# Designing a minibinder against the UPF0235 protein DMG21_15615

The target is DMG21_15615, a UPF0235 protein from an Acidobacteriota bacterium, and the sequence used may be just one domain of it. The binding site covers a face of β-strands and the adjoining loops.

Target sequence: MTDFRIEGKNLTFWVTVKPKSSRERLSTSSSGELCLAVHAPPVEGLANQACVRLLAESLGLPKNSIAIVAGRRSRRKLIRISGNACAGALSKLKALAGEGRSNR

Starting design, a 73-residue helical minibinder: SEEEELSEEERLEEIEILVEYFMYKNGYSEKDEPELLKIAIKFQAKKPIKRGYTTAEFDAWAAEFKAEVAKVQ

Here is the predicted structure of the unmutated complex.
Amino acid sequence: MTDFRIEGKNLTFWVTVKPKSSRERLSTSSSGELCLAVHAPPVEGLANQACVRLLAESLGLPKNSIAIVAGRRSRRKLIRISGNACAGALSKLKALAGEGRSNR
Amino acid sequence: SEEEELSEEERLEEIEILVEYFMYKNGYSEKDEPELLKIAIKFQAKKPIKRGYTTAEFDAWAAEFKAEVAKVQ
């Protein structure tokens, strides 16, 4: 939540990617950080594709509205969501980031 | 930091993220990254570095680094 930035029609936020996971999921760590568990191995192109795909699926967004804009070779990545979907995506992400218990 | 020492590899990883963020905010292309990284390594050599910078901290670093890049170029 403190890590969410809106600038125009762009929403940016950090995630940590856990490669080689047995289950794919978007979750929040105990420290409140967003985490993406993906099947993909820790290979830049594969992990990055899996990150974008899982975000798109989890947030109900087209893949082309999602980009990695920093940390492409790192497990910690800066995500940009662009376009009119930002408000809905922000609401879902805030709920996952542990702003108490909320309905989906 | 005092509570956690970053290895040389971990320091470089964090510097790479800082540079990528700077490039995003200032419109640099991937072709600029090797030169910017060289400048950033020297810029950060005796300064503390941590993991998990906030966006505001990334912005502050990027502003300082922008001035450094201008002096080198």

The target's strands contribute R5, E7, N10, T12, F13, W14, V69, A70, R76, L78 and R80, while its loops supply D3, G71, R72 and R73. The starting binder meets it with helix 1 (I17, E20, Y21, Y24, K25), loop residue Y53 and helix 3 (T55, F58, D59).

All structures and binding changes here are a computational model's predictions, not experimental observations. Each trial modifies the incumbent, meaning the best design so far, and is ranked against it. Changed residues always belong to the binder.

## Trial 1: E20T + Y24I

E20 rests on the target's A70, hydrogen-bonds to the backbone of G71 and R72, and forms a salt bridge with R72. Y24 lies against target V69.

The variant ranks far lower, and the model cannot place it reliably. Threonine lacks glutamate's reach and charge, and isoleucine offers less surface than tyrosine, so either could be responsible. The starting design stays.

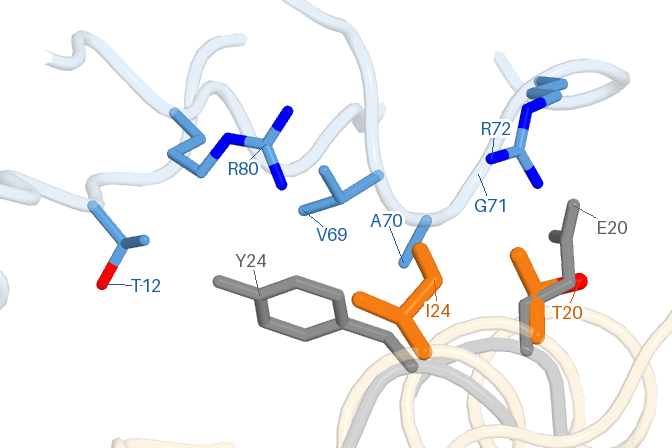
E20T + Y24I laid onto the earlier pose near target V69, A70, G71 and R72, with old side chains gray, new ones orange and target residues blue. These views use one predicted model apiece and draw its polar contacts as dashes; only those that persist from model to model count as bonds in the text.

## Trial 2: K38R + T55D

K38, in helix 2, has no lasting contact with the target, while T55 leans on target R5.

The ranking is essentially unchanged, so neither change is kept. R38 stays uninvolved. D55 still touches R5 and hydrogen-bonds to target W14, and binder Y21 gains a hydrogen bond to R5. However, the new carboxylate sits near the target's negative D3, which may cancel those gains.

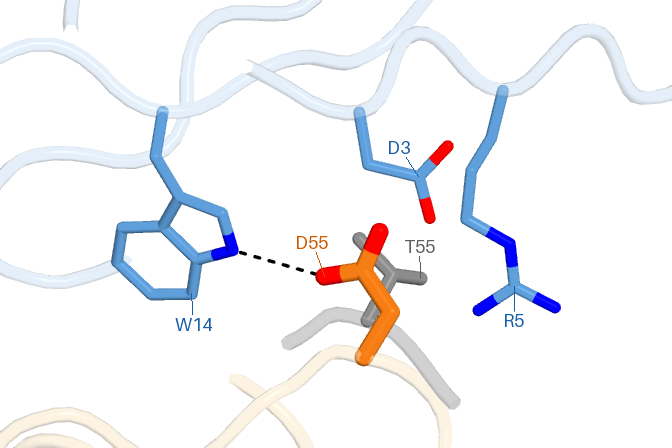
T55D beside target D3, R5 and W14.

## Trial 3: I17L

I17, in helix 1, sits against the target's W14 and S74.

This one ranks higher and becomes the incumbent. L17 keeps W14 and trades S74 for A70. Binder Y21 now reaches W14 too, Y24 meets target R80, and T55 hydrogen-bonds to W14. Leucine branches farther from the backbone than isoleucine, which may let the helix settle more snugly.

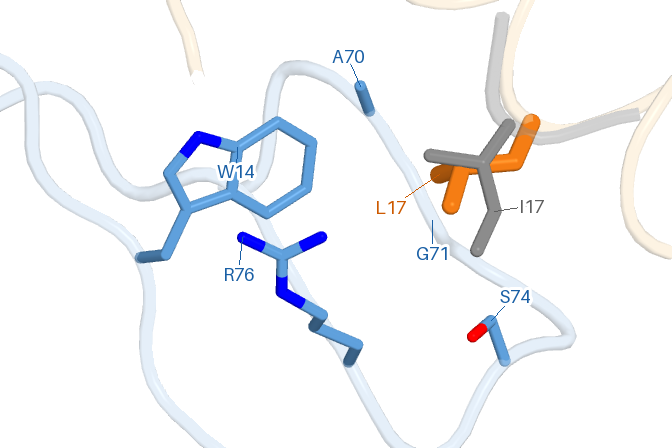
I17L among target W14, A70, G71, S74 and R76.

## Trial 4: L17M + Y21M + F58E

All three original residues touch the target's W14, with L17 also covering A70 and Y21 covering L78.

The combination ranks much lower and yields no dependable pose. It removes two aromatic rings and introduces a charge at a largely nonpolar patch. That plausibly undermines the packing around W14, though no single change can be blamed.

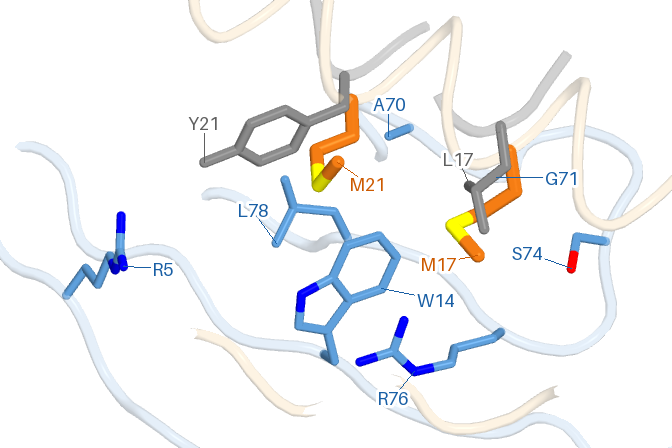
L17M + Y21M near target W14, A70 and L78.

## Trial 5: L17P + T54S

L17 contacts target W14 and A70. T54, in the loop before helix 3, makes no persistent contact.

Together the changes rank higher, and both carry forward. P17 lies against W14 and G71, while S54 only grazes target D3. Binder L12 picks up target R73, and E13 engages S74. In exchange, the binder gives up Y24's contact with L78, Y53's backbone bond to R76 and T55's bond to W14.

Proline usually strains a helix, but here its compact ring may let helix 1 approach the target loop differently. The serine could also contribute.

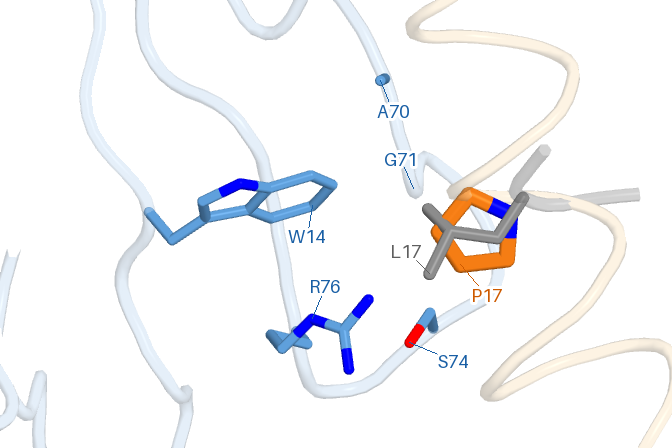
L17P near target W14, A70, G71, S74 and R76.

## Trial 6: K25R + T55D

K25 forms a salt bridge with target E7, close to the positive R5. T55 now touches both D3 and R5, hydrogen-bonding to D3 through its side chain and backbone.

The pair ranks far below the incumbent. R25 keeps the bridge and remains near R5. D55 gains a bridge to R5 but replaces the side-chain bond to D3 with a like-charge encounter. The contacts from binder L12 to R73 and Y53 to W14 also disappear. Repulsion may matter, but aspartate was tolerated in trial 2, so the altered pose or R25 could be decisive.

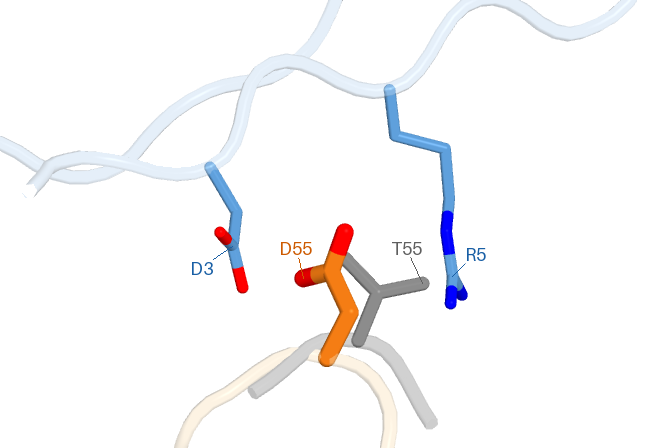
T55D with target D3 and R5.

## Trial 7: E13Y + E20R + G52R

E13 hydrogen-bonds to target S74 and pairs with R75. E20 holds the A70 to R72 stretch, and loop residue G52 has no regular partner.

The ranking drops steeply, with no trustworthy placement. Removing two acids and adding two arginines probably suits this arginine-rich surface poorly, although the individual effects are unresolved.

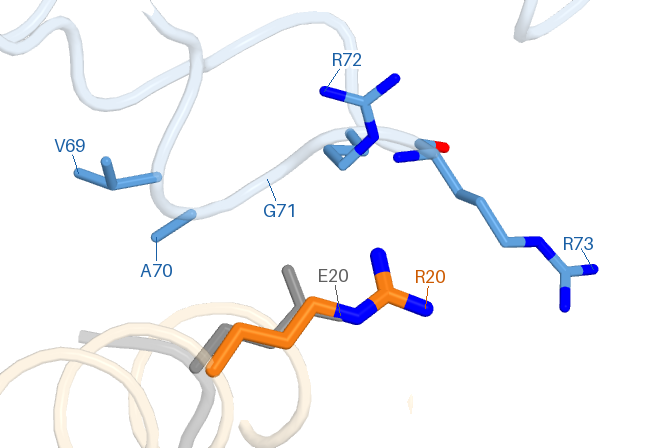
E20R near target V69, A70, G71, R72 and R73.

## Trial 8: T55I

At the start of helix 3, T55 hydrogen-bonds to target D3 and nestles against D3 and R5.

Isoleucine ranks far lower, leaving the model unsure where the binder sits. It cannot make threonine's side-chain hydrogen bond, and with these neighbours its extra bulk apparently finds no compensating fit.

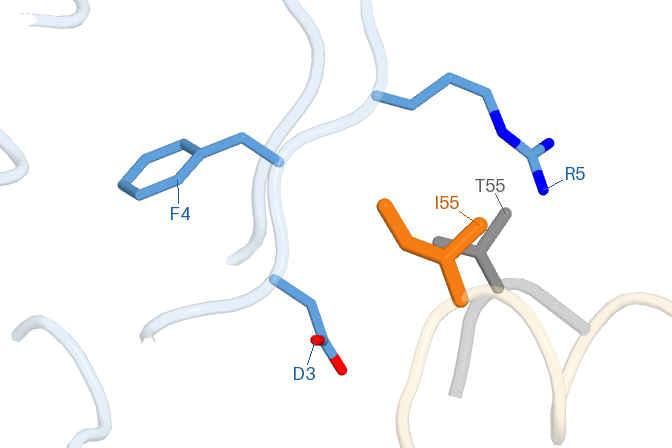
T55I near target D3, F4 and R5.

## Trial 9: E9A + P17I

E9 forms a salt bridge with target R75, and P17 touches W14 and G71.

The result ranks lower. A9 loses contact, and I17 returns to W14 and S74, as in the starting design. Binder F58 gains W14, but L12 leaves R73 and E13 loses its bonds to R75. A looser hold on that target loop is a likely cause, and either change could produce it.

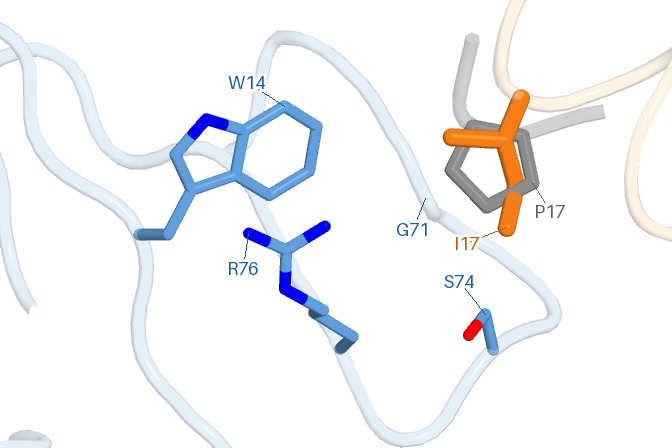
P17I among target W14, G71, S74 and R76.

## Trial 10: E2P + T55I + F58L

E2, near the N-terminus, has no stable target contact. T55 is bonded to target D3 and touches R5, while F58 only brushes R5.

This set ranks higher, and all three changes enter the incumbent. The pose shifts. I55 keeps the backbone bond to D3 and fits among D3, R5, T12 and L78, while L58 settles on W14. Binder Y53 gains backbone hydrogen bonds to W14 and R76, though L12 lets go of R73 and E13 of S74. P2 stays out of the interface.

T55I alone fared badly in trial 8, so its effect depends on the accompanying changes. Perhaps the smaller leucine lets helix 3 move enough to seat the isoleucine, but a role for P2 is not excluded.

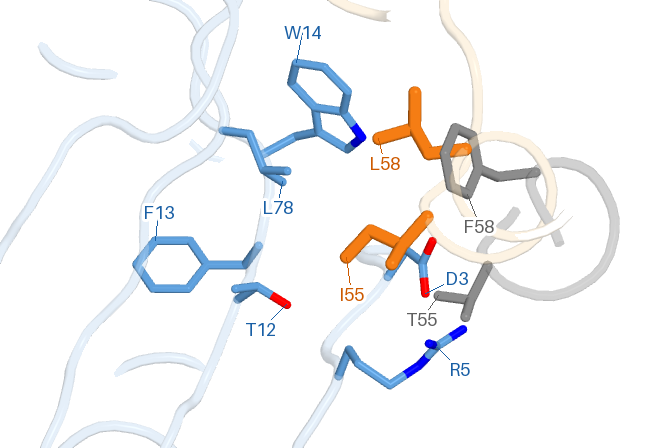
T55I + F58L against target D3, R5, T12, W14 and L78.

## Trial 11: P17I + I55T + L58F

P17 now rests on target G71, I55 spans D3, R5, T12 and L78, and L58 covers W14.

Restoring the starting residues at these positions ranks much lower. I17 touches W14 and S74, and F58 still reaches W14. T55 hydrogen-bonds to D3 and touches R5 but misses T12 and L78, while binder Y53 loses its backbone bond to W14. Poorer seating of helix 3 and its preceding loop may explain the fall, though I17 could share the blame.

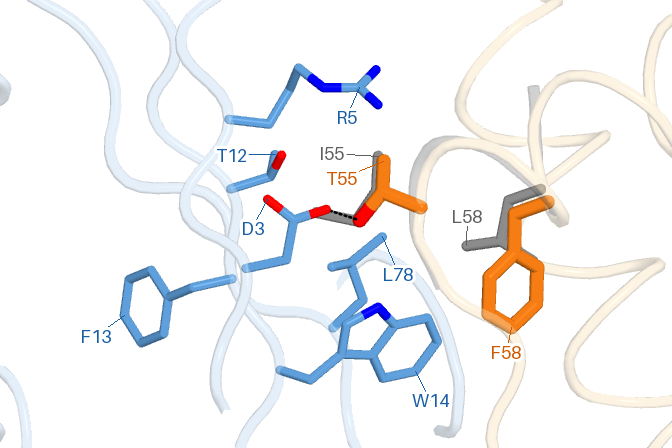
I55T + L58F near target D3, R5, T12, W14 and L78.

## Trial 12: P17L + E20D + Y24H

P17 meets target G71. E20 touches A70, bonds to the G71 backbone and pairs with R72, while Y24 lies across V69 and R80.

The variant lands far lower in the ranking. L17 reaches W14, G71 and R76, D20 preserves the glutamate's interactions, and H24 keeps only V69. New contacts include salt bridges from binder E14 to R76 and E33 to R73. Yet K25 loses E7, and Y53 loses its backbone bond to R76. The shorter acid or the other changes may shift helix 1, trading useful contacts for weaker ones.

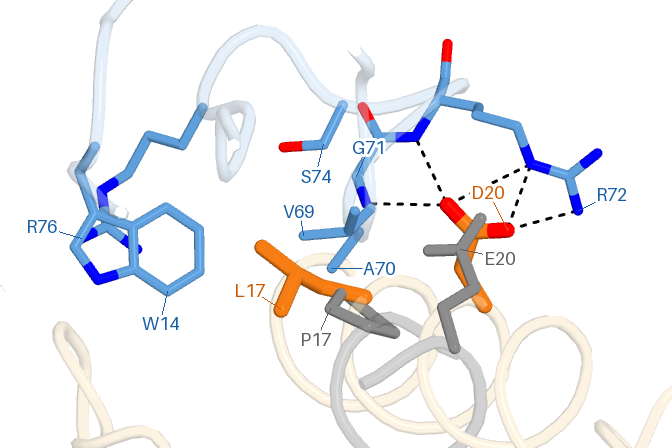
E20D + P17L near target W14, A70, G71, R72 and R76.

## Trial 13: K25S

K25, in helix 1, makes a salt bridge with the target's E7.

With serine, the design ranks far lower and has no convincing pose. Serine is short and uncharged, which suggests that the lost bridge helps position the binder.

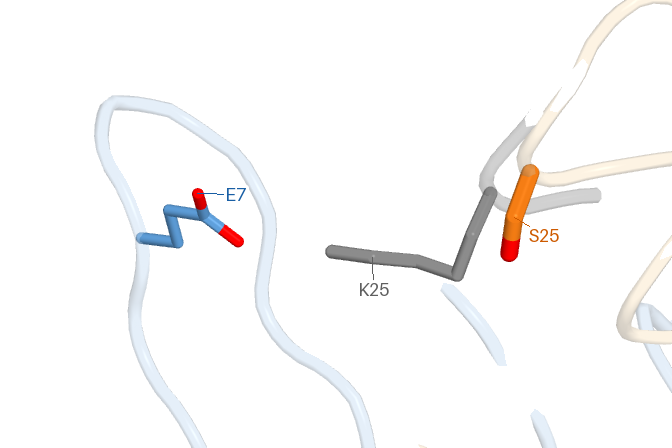
K25S and target E7.

## Trial 14: E20Y + L58Y

E20 grips the target from A70 to R72, and L58 sits on W14.

The two tyrosines rank well below the incumbent, a large drop with no reliable pose. Y20 cannot form the salt bridge, and Y58 may crowd the space leucine occupies. Either could be enough.

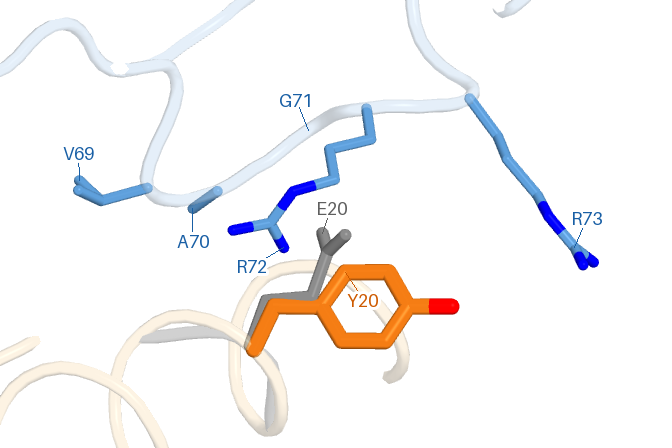
E20Y laid onto the earlier pose near target A70, G71, R72 and R73.

## Trial 15: E30A + Y53H

E30, in helix 2, has no consistent target contact. Y53 uses its backbone to hydrogen-bond to target W14 and R76.

Here the ranking is much lower. H53 keeps both bonds and A30 remains uninvolved, so the contacts do not explain the result. An effect on the binder's own fold is possible.

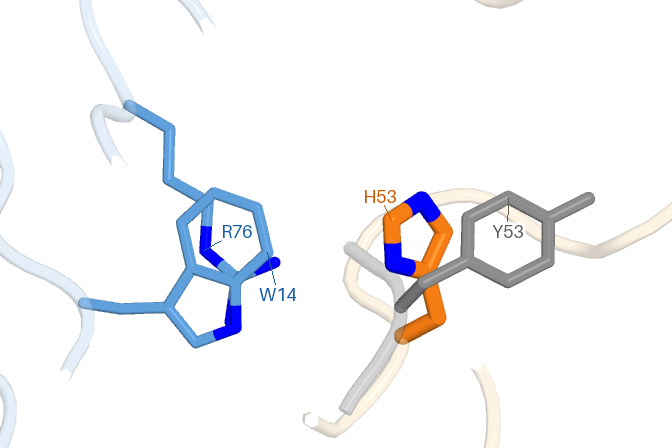
Y53H beside target W14 and R76.

## Trial 16: L58A

L58, in helix 3, presses against the target's W14.

Alanine ranks far lower. It hardly reaches W14, and binder Y53 loses its backbone bond to that residue. K25 also releases E7. P17 gains W14, E20 pairs with R73, and Y24 swaps packing on R80 for a hydrogen bond. The missing nonpolar bulk probably leaves a gap that these rearrangements cannot repair.

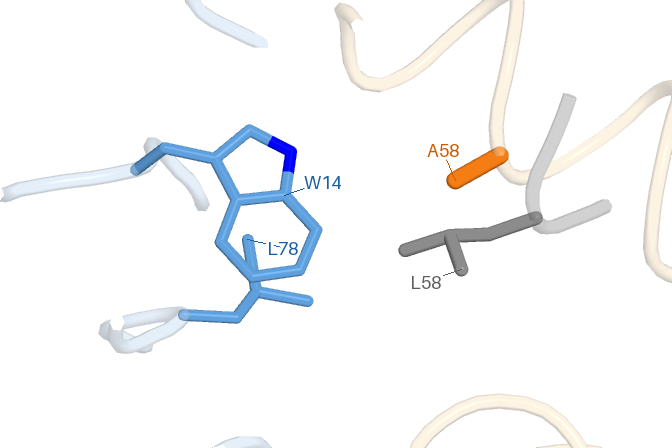
L58A near target W14 and L78.

## Trial 17: K25R

K25 supplies the positive partner for target E7.

The design ranks much lower with arginine. R25 retains the bridge, and binder Y53 and I55 gain packing on W14, but the broader charged group lies close to target R5. Repulsion is a plausible cost, although K25 also sat near R5 in an earlier incumbent. This change may account for much of the drop in trial 6.

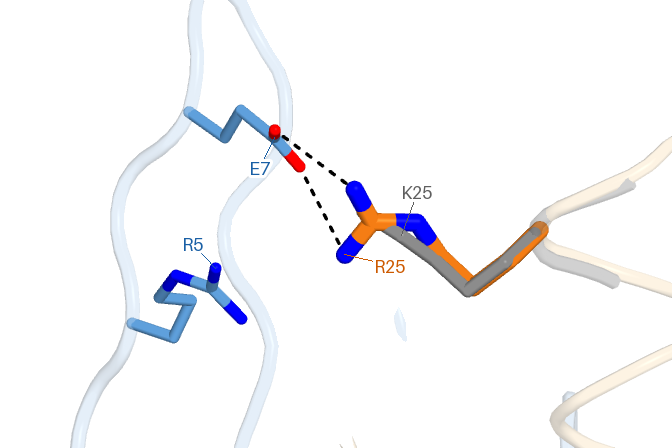
K25R with target R5 and E7.

## The final design

The best design comes from trial 10 and carries E2P + L17P + T54S + T55I + F58L. It ranks far higher than the start, with a confidently predicted interface.

Final sequence: SPEEELSEEERLEEIEPLVEYFMYKNGYSEKDEPELLKIAIKFQAKKPIKRGYSIAELDAWAAEFKAEVAKVQ

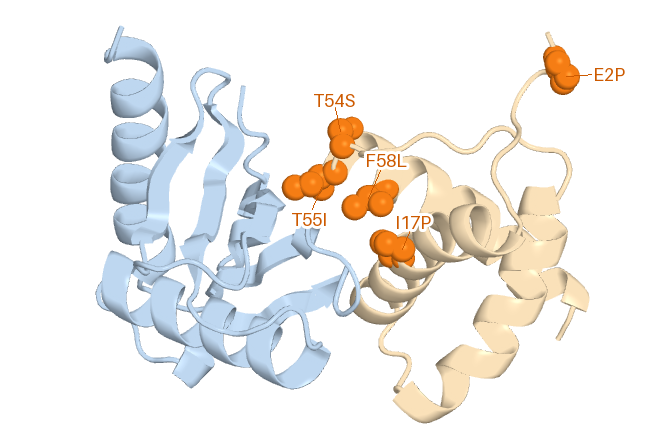
The final complex, with the target pale blue, the binder pale orange and side chains that differ from the start as orange spheres.

## What this target wants from a binder

Along helix 1, the predictions favor acids facing the target's arginine-rich loop: E20 pairs with R72, and E16 with R73. Every variant replacing E20 ranks far lower, though each carries other changes too. Position 17 does best with compact proline by target G71, in combination with S54, and leucine outranks isoleucine there. Y21 and Y24 provide broad aromatic surfaces for target L78, V69 and R80. Position 25 favors lysine to reach target E7, with neither serine nor arginine substituting.

At helix 3, the model favors I55 and L58 together, packing against target T12, L78 and W14. Nearby, binder D59 pairs with target R5, and Y53's backbone bonds to W14 and R76.

The predictions argue against adding positive charge opposite the target's arginines, shrinking position 58 to alanine, or installing I55 without regard to its neighbours.